Biochemist: What surface does the nanobody cover on this PepSY domain-containing protein from Roseivivax? Here are the sequences.

Target: MTRSALAALLAALCPVPASAQQDASRPETGRADIVRIMDVLAGIRCEIAPDDIEPTRSGYALHDVLCPDGRYEIVLDDSLQITDRRRQ

Starting nanobody: QVQLQESGGGLVQAGGSLRLSCAASGSTIRIFLTDWDRQAPGKQRELVATILGAWWTKYADSVKGRFTISRDNAKNTVYLQMNSLKPEDTAVYYCNAYIRPGNGPIELYWGQGTQVTVSS

A model of the two together, with the target as the first chain:
């Protein structure tokens, strides 16, 4: 009885962590942010792979951004404003 | 305004192939991300394939190696090539896409769906 209760509690805590489970609408939120970031970069004729977008505490770090004149590291704030850019 | 129109569905025997099209209407539009979803009777809608930007793609495990998503920017059309079809691929297939119409805001658009039926 006690081991069955512990197993049930552990199963509830482990197999579907609330942060990872997120309902079906959560991919849309992440997708919308990816699309908005790509739109900002398109405005300066640059592209990025989605895997190179790193969320940060205050916005995003964009790695290996492909621009016509080279490759860049770019930092965005939480309003998607470019706050830093460095050529590789 | 901007509308997405799926086409290319139909009845096909197992092992066969179909090519679905998702055409976006409108002048001066830009497509950023397109998903193909499907929904079989009595099942939840599931993501089948994604294309983002010029080259990034992702597939559900159940269709990897059999389905290919691609795009033709000149035609504002995204394709889903479906090979080696199985009865379990039977579903209504929907496209949805993030699109900027002209200089407007980027919004999510949905097609009406196209039926794919795979007979055994």
């Amino acid at each position: 009885m006690t081991r069955s209760a512990l197993a049930a509690l552990l199963a509830a805590l482990c197999p579907v962590p609330a942060s990872a489970q997120q309902d079906a609408s959560r991919p849309e939120t992440g997708r919308a942010d990816i699309v908005r970031i790509m739109d900002v970069l398109a405005g300066i004729r640059c592209e990025i792979a989605p895997d190179d977008i790193e969320p940060t505490r205050s916005g995003y770090a964009l790695h290996d951004v492909l621009c016509p004149d080279g490759r860049y590291e770019i930092v965005l704030d939480d309003s998607l404003q470019i706050t830093d850019r460095r050529r590789q | 305004q901007v509308q997405l129109q799926e086409s290319g569905g139909g009845l096909v025997q197992a092992g066969g192939s179909l090519r679905l099209s998702c055409a976006a209407s409108g002048s001066t539009i830009r497509i950023f991300l397109t998903d193909w979803d499907r929904q079989a009777p009595g099942k939840q809608r599931e993501l089948v394939a994604t294309i983002l930007g010029a080259w990034w793609t992702k597939y559900a495990d159940s269709v990897k190696g059999r389905f290919t998503i691609s795009r033709d920017n000149a035609k504002n059309t995204v394709y889903l090539q479906m090979n080696s079809l199985k009865p379990e691929d039977t579903a209504v297939y929907y496209c949805n896409a993030y699109i900027r119409p002209g200089n407007g805001p980027i919004e999510l658009y949905w097609g009406q769906g196209t039926q794919v039926t795979v007979s055994s």

Structural biologist: It covers a largely helical patch, where the target's hydrophobic I34, V35 and M38 lie between the charged R31 and D39, with A49 and P50 alongside. Numbering is sequential along each chain, not by an antibody scheme. All structures and binding effects here are computed rather than measured, and may be mistaken.

Biochemist: The binder's D35, in CDR1, forms a salt bridge with the target's R31. Is D35→E a neutral change for binding?

Structural biologist: No, it is predicted to be detrimental, and the nanobody has no reliable placement. Glutamate keeps the charge but adds a methylene, so the pairing may depend on aspartate's shorter reach.

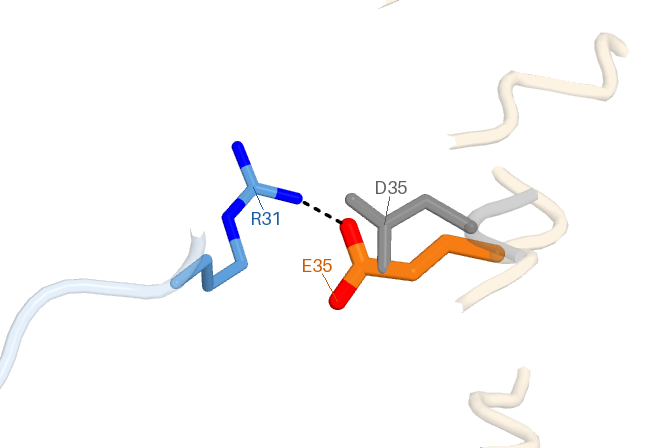
D35→E beside the target's R31, with the old side chain gray, the new one orange and target residues blue. These views use one predicted model apiece and draw its polar contacts as dashes; a bond that most other predictions lack is treated as absent in the text.

Biochemist: In CDR2, L52 rests against the target's I34, M38 and P50, while R100 in CDR3 pairs with the target's D39. Which way does affinity move with L52→E/R100→Y?

Structural biologist: Downward, by prediction, with no dependable binding geometry. A carboxylate on a hydrophobic patch and the removal of a salt bridge could each be costly, and this design cannot separate them.

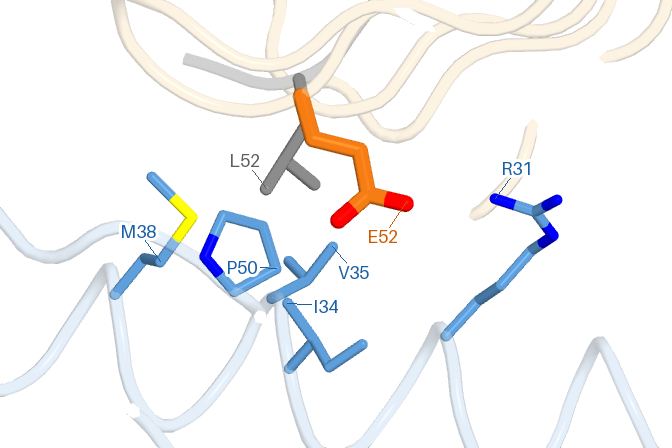
L52→E laid onto the earlier pose, with the target's R31, I34, V35, M38 and P50.

Biochemist: Y98 in CDR3 touches the target's R31, A32 and V35. Is combining the substitution at the R31 salt bridge with one here, D35→E/Y98→R, likely to hurt?

Structural biologist: Yes, it likely hurts, and the modelled arrangement is uncertain. Arginine might be repelled by the target's R31, but D35→E is unfavorable alone, so Y98→R cannot be judged separately.

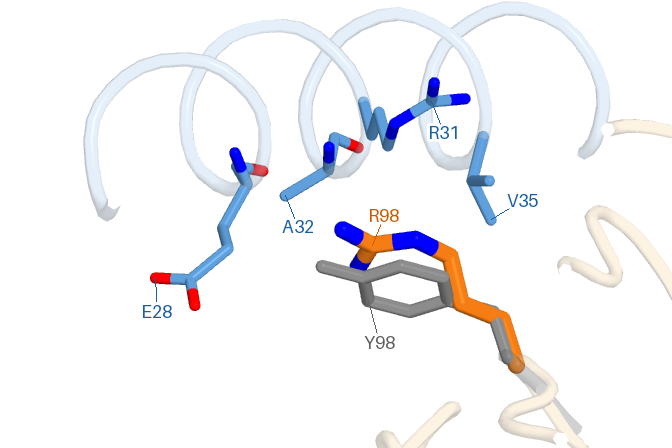
Y98→R laid onto the earlier pose, with the target's E28, R31, A32 and V35.

Biochemist: Like Y98, the binder's I106 contacts the target's V35, and it also touches D39. Is Y98→H/I106→N deleterious?

Structural biologist: Yes, deleterious in the prediction, which gives no trustworthy pose. Both replacements are more polar, so together they may cover the target's V35 poorly.

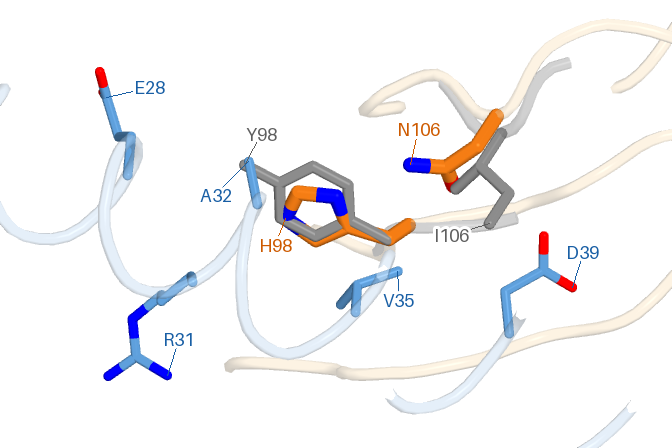
Y98→H/I106→N laid onto the earlier pose, with the target's E28, R31, A32, V35 and D39.

Biochemist: W56 in CDR2 lies against the target's P50. Is W56→R neutral?

Structural biologist: No, the expected effect is detrimental, and the placement is again unresolved. Aromatic rings pack well against proline, and a flexible, charged arginine is probably a poor stand-in. The starting nanobody remains the best design so far.

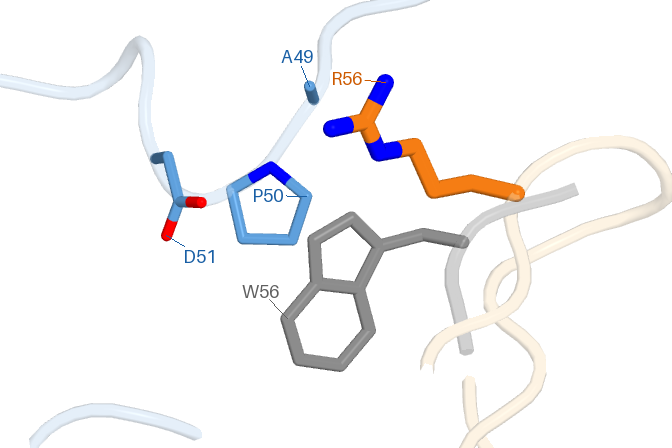
W56→R near the target's A49, P50 and D51.

Biochemist: F32 in CDR1 touches the target's V35 and D39, whereas L108 in CDR3 makes no lasting contact. Where does F32→L/L108→Y take affinity?

Structural biologist: Sharply upward, in the prediction. L32 keeps both contacts, and Y108 stays off the target. The binder's R30 gains a hydrogen bond to the target's D39 backbone and contact with A42, while I106 reaches R36 and Y98 leaves A32. The smaller leucine may let CDR1 settle closer, though neither substitution is isolated. Both carry forward in the best design so far.

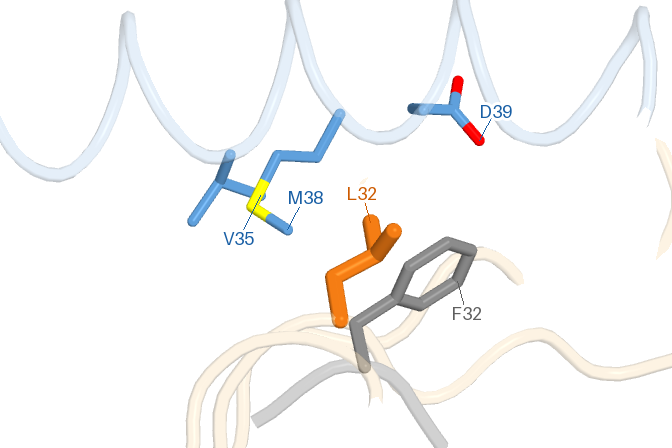
F32→L with the target's V35, M38 and D39.

Biochemist: Besides those contacts, R30 has a salt bridge with the target's D39. The binder's G53 only grazes the target's M38. Would R30→T/G53→P hurt?

Structural biologist: Yes, it is expected to. The nanobody shifts, P53 meets the target's M38 and Y98 regains A32, but T30 holds no steady contact. Threonine probably lacks the necessary reach and charge, although proline could also strain CDR2.

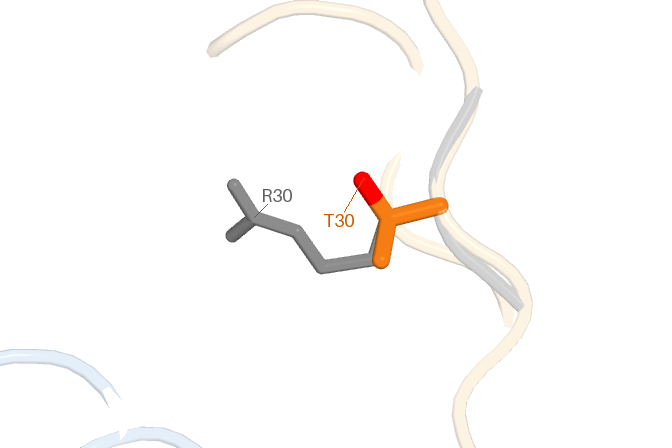
R30→T, with the old binder laid onto the new pose and no target residue close enough to draw.

Biochemist: Back to L52, on the target's I34, M38 and P50. Is L52→Y deleterious?

Structural biologist: No, it is predicted to be highly advantageous. Y52 contacts the same residues, but the pose shifts, bringing W56 onto the target's M38 and I48 while I106 leaves R36. The broad ring probably fills this patch better and positions the tryptophan favorably. Y52 joins the best design so far.

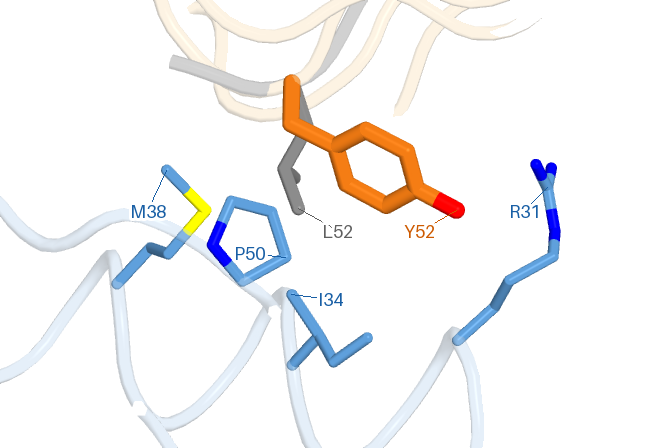
L52→Y, with the old binder laid onto the new pose, near the target's R31, I34, M38 and P50.

Biochemist: With tyrosine now on that patch, is Y52→V a neutral change?

Structural biologist: No, it is strongly detrimental in the model. V52 keeps the target's M38 and P50 but misses I34. The nanobody moves and W56 loses M38 and I48, despite a new hydrogen bond from the binder's A54 backbone to the target's E47. The ranking of tyrosine over both leucine and valine suggests that this position rewards bulk.

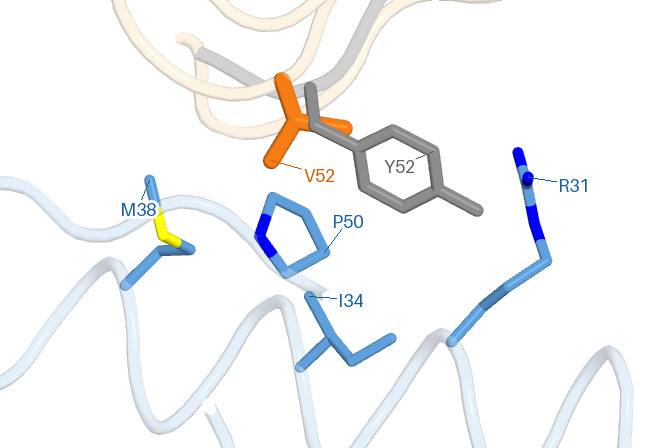
Y52→V with the target's R31, I34, M38 and P50.

Biochemist: In the best design so far, W56 spans the target's M38, E47, I48, A49 and P50. Which direction does W56→M send affinity?

Structural biologist: The computed direction is downward. M56 retains only the target's P50. Since methionine and arginine both fall short, hydrophobicity or length alone seems insufficient, and the wide, flat indole probably matters.

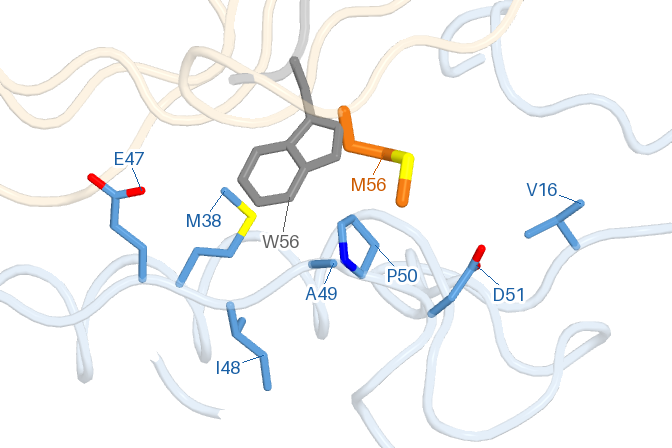
W56→M with the target's V16, M38 and E47 through D51.

Biochemist: L32 now lies against the target's V35, M38 and D39. Is changing it along with that tryptophan, L32→Y/W56→S, likely to harm the interaction?

Structural biologist: Yes, the predicted harm is large. Y32 keeps those contacts and adds a hydrogen bond to D39, but S56 touches only P50. The binder's R30 loses its hydrogen bond and salt bridge to D39, and Y52 loses M38. Tyrosine may displace R30 while serine leaves a gap, but their shares are unknown.

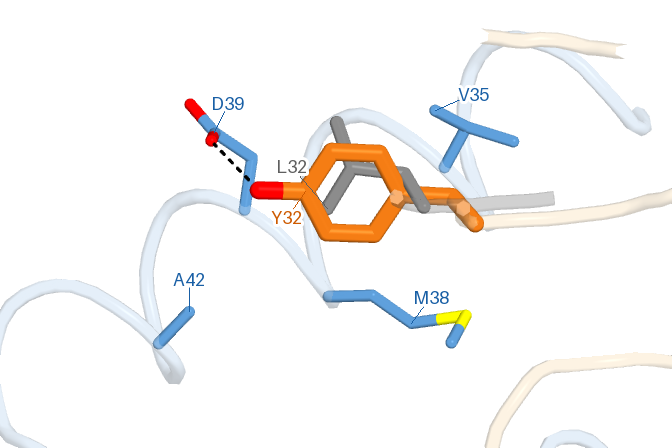
L32→Y with the target's V35, M38, D39 and A42.

Biochemist: Given that L32 borders the target's acidic D39, is L32→K deleterious?

Structural biologist: Yes, severely so by prediction. K32 bridges to D39 and still touches V35, but leaves M38. In the shifted pose, Y98 gains the target's R31 and A32, while R30 loses its hold on D39 and A42. Lysine seems to compete with R30, so a new salt bridge need not be a net gain.

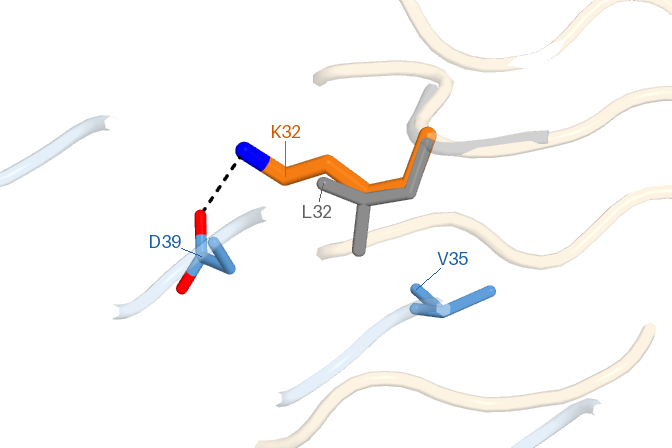
L32→K, with the old binder laid onto the new pose, near the target's V35 and D39.

Biochemist: R30 engages the target's A42 and both the side chain and backbone of D39. Is R30→K neutral for binding?

Structural biologist: No, a large loss is predicted. K30 keeps only the salt bridge, and the nanobody shifts, with Y98 reaching the target's A32 and I106 reaching R36. Charge alone appears inadequate. Arginine's guanidinium can donate hydrogen bonds in several directions and offers a flat face for packing.

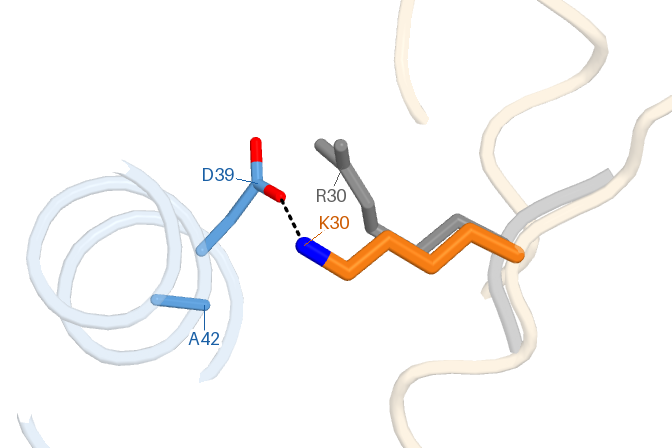
R30→K, with the old binder laid onto the new pose, near the target's D39 and A42.

Biochemist: L33 in CDR1 sits against the target's R31 and V35. How does affinity move with L33→T?

Structural biologist: Steeply downward, as modelled. T33 touches V35 but no longer R31, and W56 loses the target's M38. The shorter, more polar side chain probably leaves this spot underfilled.

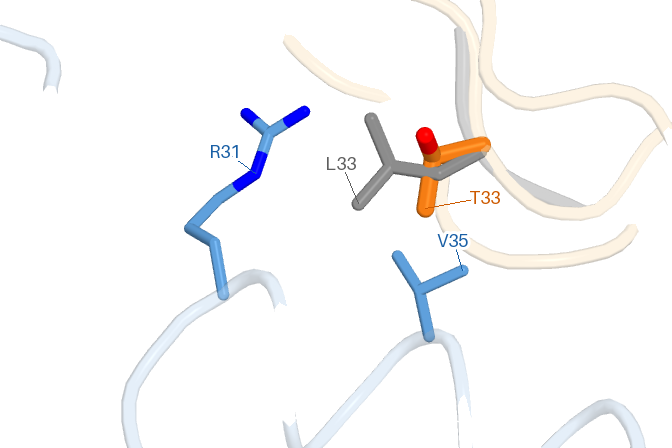
L33→T, with the old binder laid onto the new pose, near the target's R31 and V35.

Biochemist: The binder's R30 pairs with the target's D39, and its D35 with the target's R31. Is R30→Q/D35→N likely to hurt?

Structural biologist: Yes, it likely hurts a great deal, and no convincing pose emerges. Amides can form hydrogen bonds but not salt bridges, so these charge pairs may help orient the nanobody. Their individual contributions aren't resolved here.

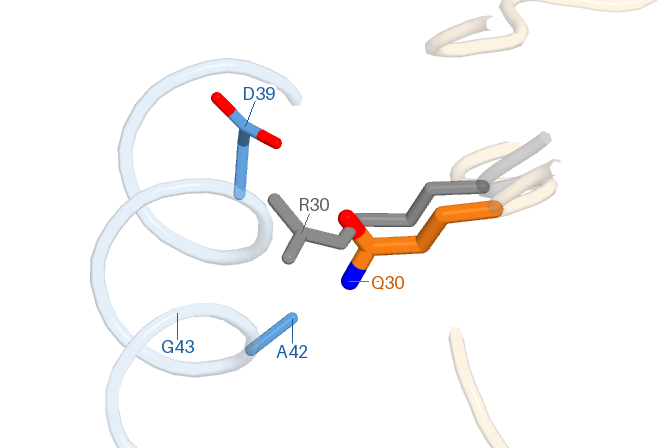
R30→Q laid onto the earlier pose, with the target's D39, A42 and G43.

Biochemist: Returning to L33, against the target's R31 and V35, is L33→W deleterious?

Structural biologist: Yes, strongly, according to the prediction. W33 keeps both contacts and Y98 gains R31, but the pose changes. The binder's R30 loses its hydrogen bond to the D39 backbone, L32 leaves D39, and W55 loses a hydrogen bond to the target's E47. Tryptophan probably pushes the interface out of register. With threonine also unfavorable, leucine looks like a close fit.

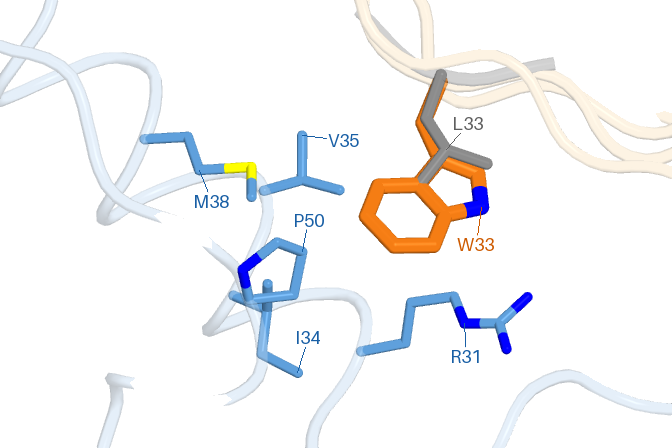
L33→W, with the old binder laid onto the new pose, near the target's R31, I34, V35, M38 and P50.

Biochemist: Which design is best overall?

Structural biologist: The one carrying F32→L/L52→Y/L108→Y. It has a confidently modelled interface and is predicted to bind far better than the starting nanobody.

Its sequence is: QVQLQESGGGLVQAGGSLRLSCAASGSTIRILLTDWDRQAPGKQRELVATIYGAWWTKYADSVKGRFTISRDNAKNTVYLQMNSLKPEDTAVYYCNAYIRPGNGPIEYYWGQGTQVTVSS

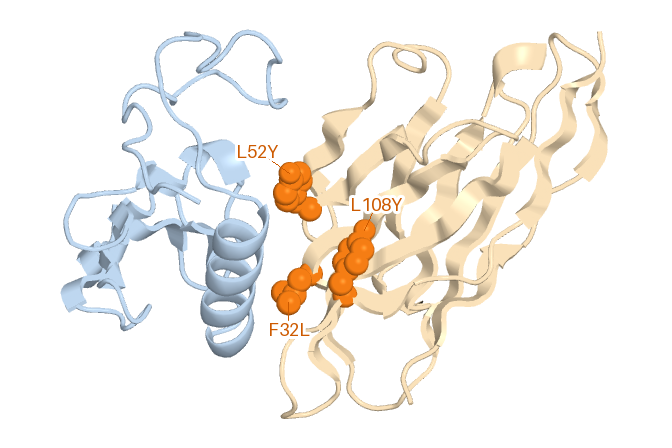
The whole final complex, with the target pale blue, the binder pale orange and side chains that differ from the start as orange spheres.

Biochemist: So what does this target want from a binder?

Structural biologist: The predictions favor close hydrophobic packing flanked by precisely placed charges. Large aromatics suit CDR2, with Y52 over the target's I34, M38 and P50, and W56 spanning M38 and E47 through P50. Leucines at binder positions 32 and 33 suit the target's V35. The favored charges are arginine at binder position 30 for the target's D39, and aspartate at binder position 35 for the target's R31.

The favored design also has W55 hydrogen-bonded to the target's E47, Y98 and I106 against V35, and R100 paired with D39, though none of these binder residues is varied alone. Nor is there separate evidence for Y108.

The predictions argue against shrinking the aromatics at binder positions 52 and 56, putting a much larger or a smaller polar residue at 33, or placing a competing positive charge at 32. They also disfavor lysine at 30 and glutamate at 35, where keeping the charge is not enough and side-chain shape appears to matter too.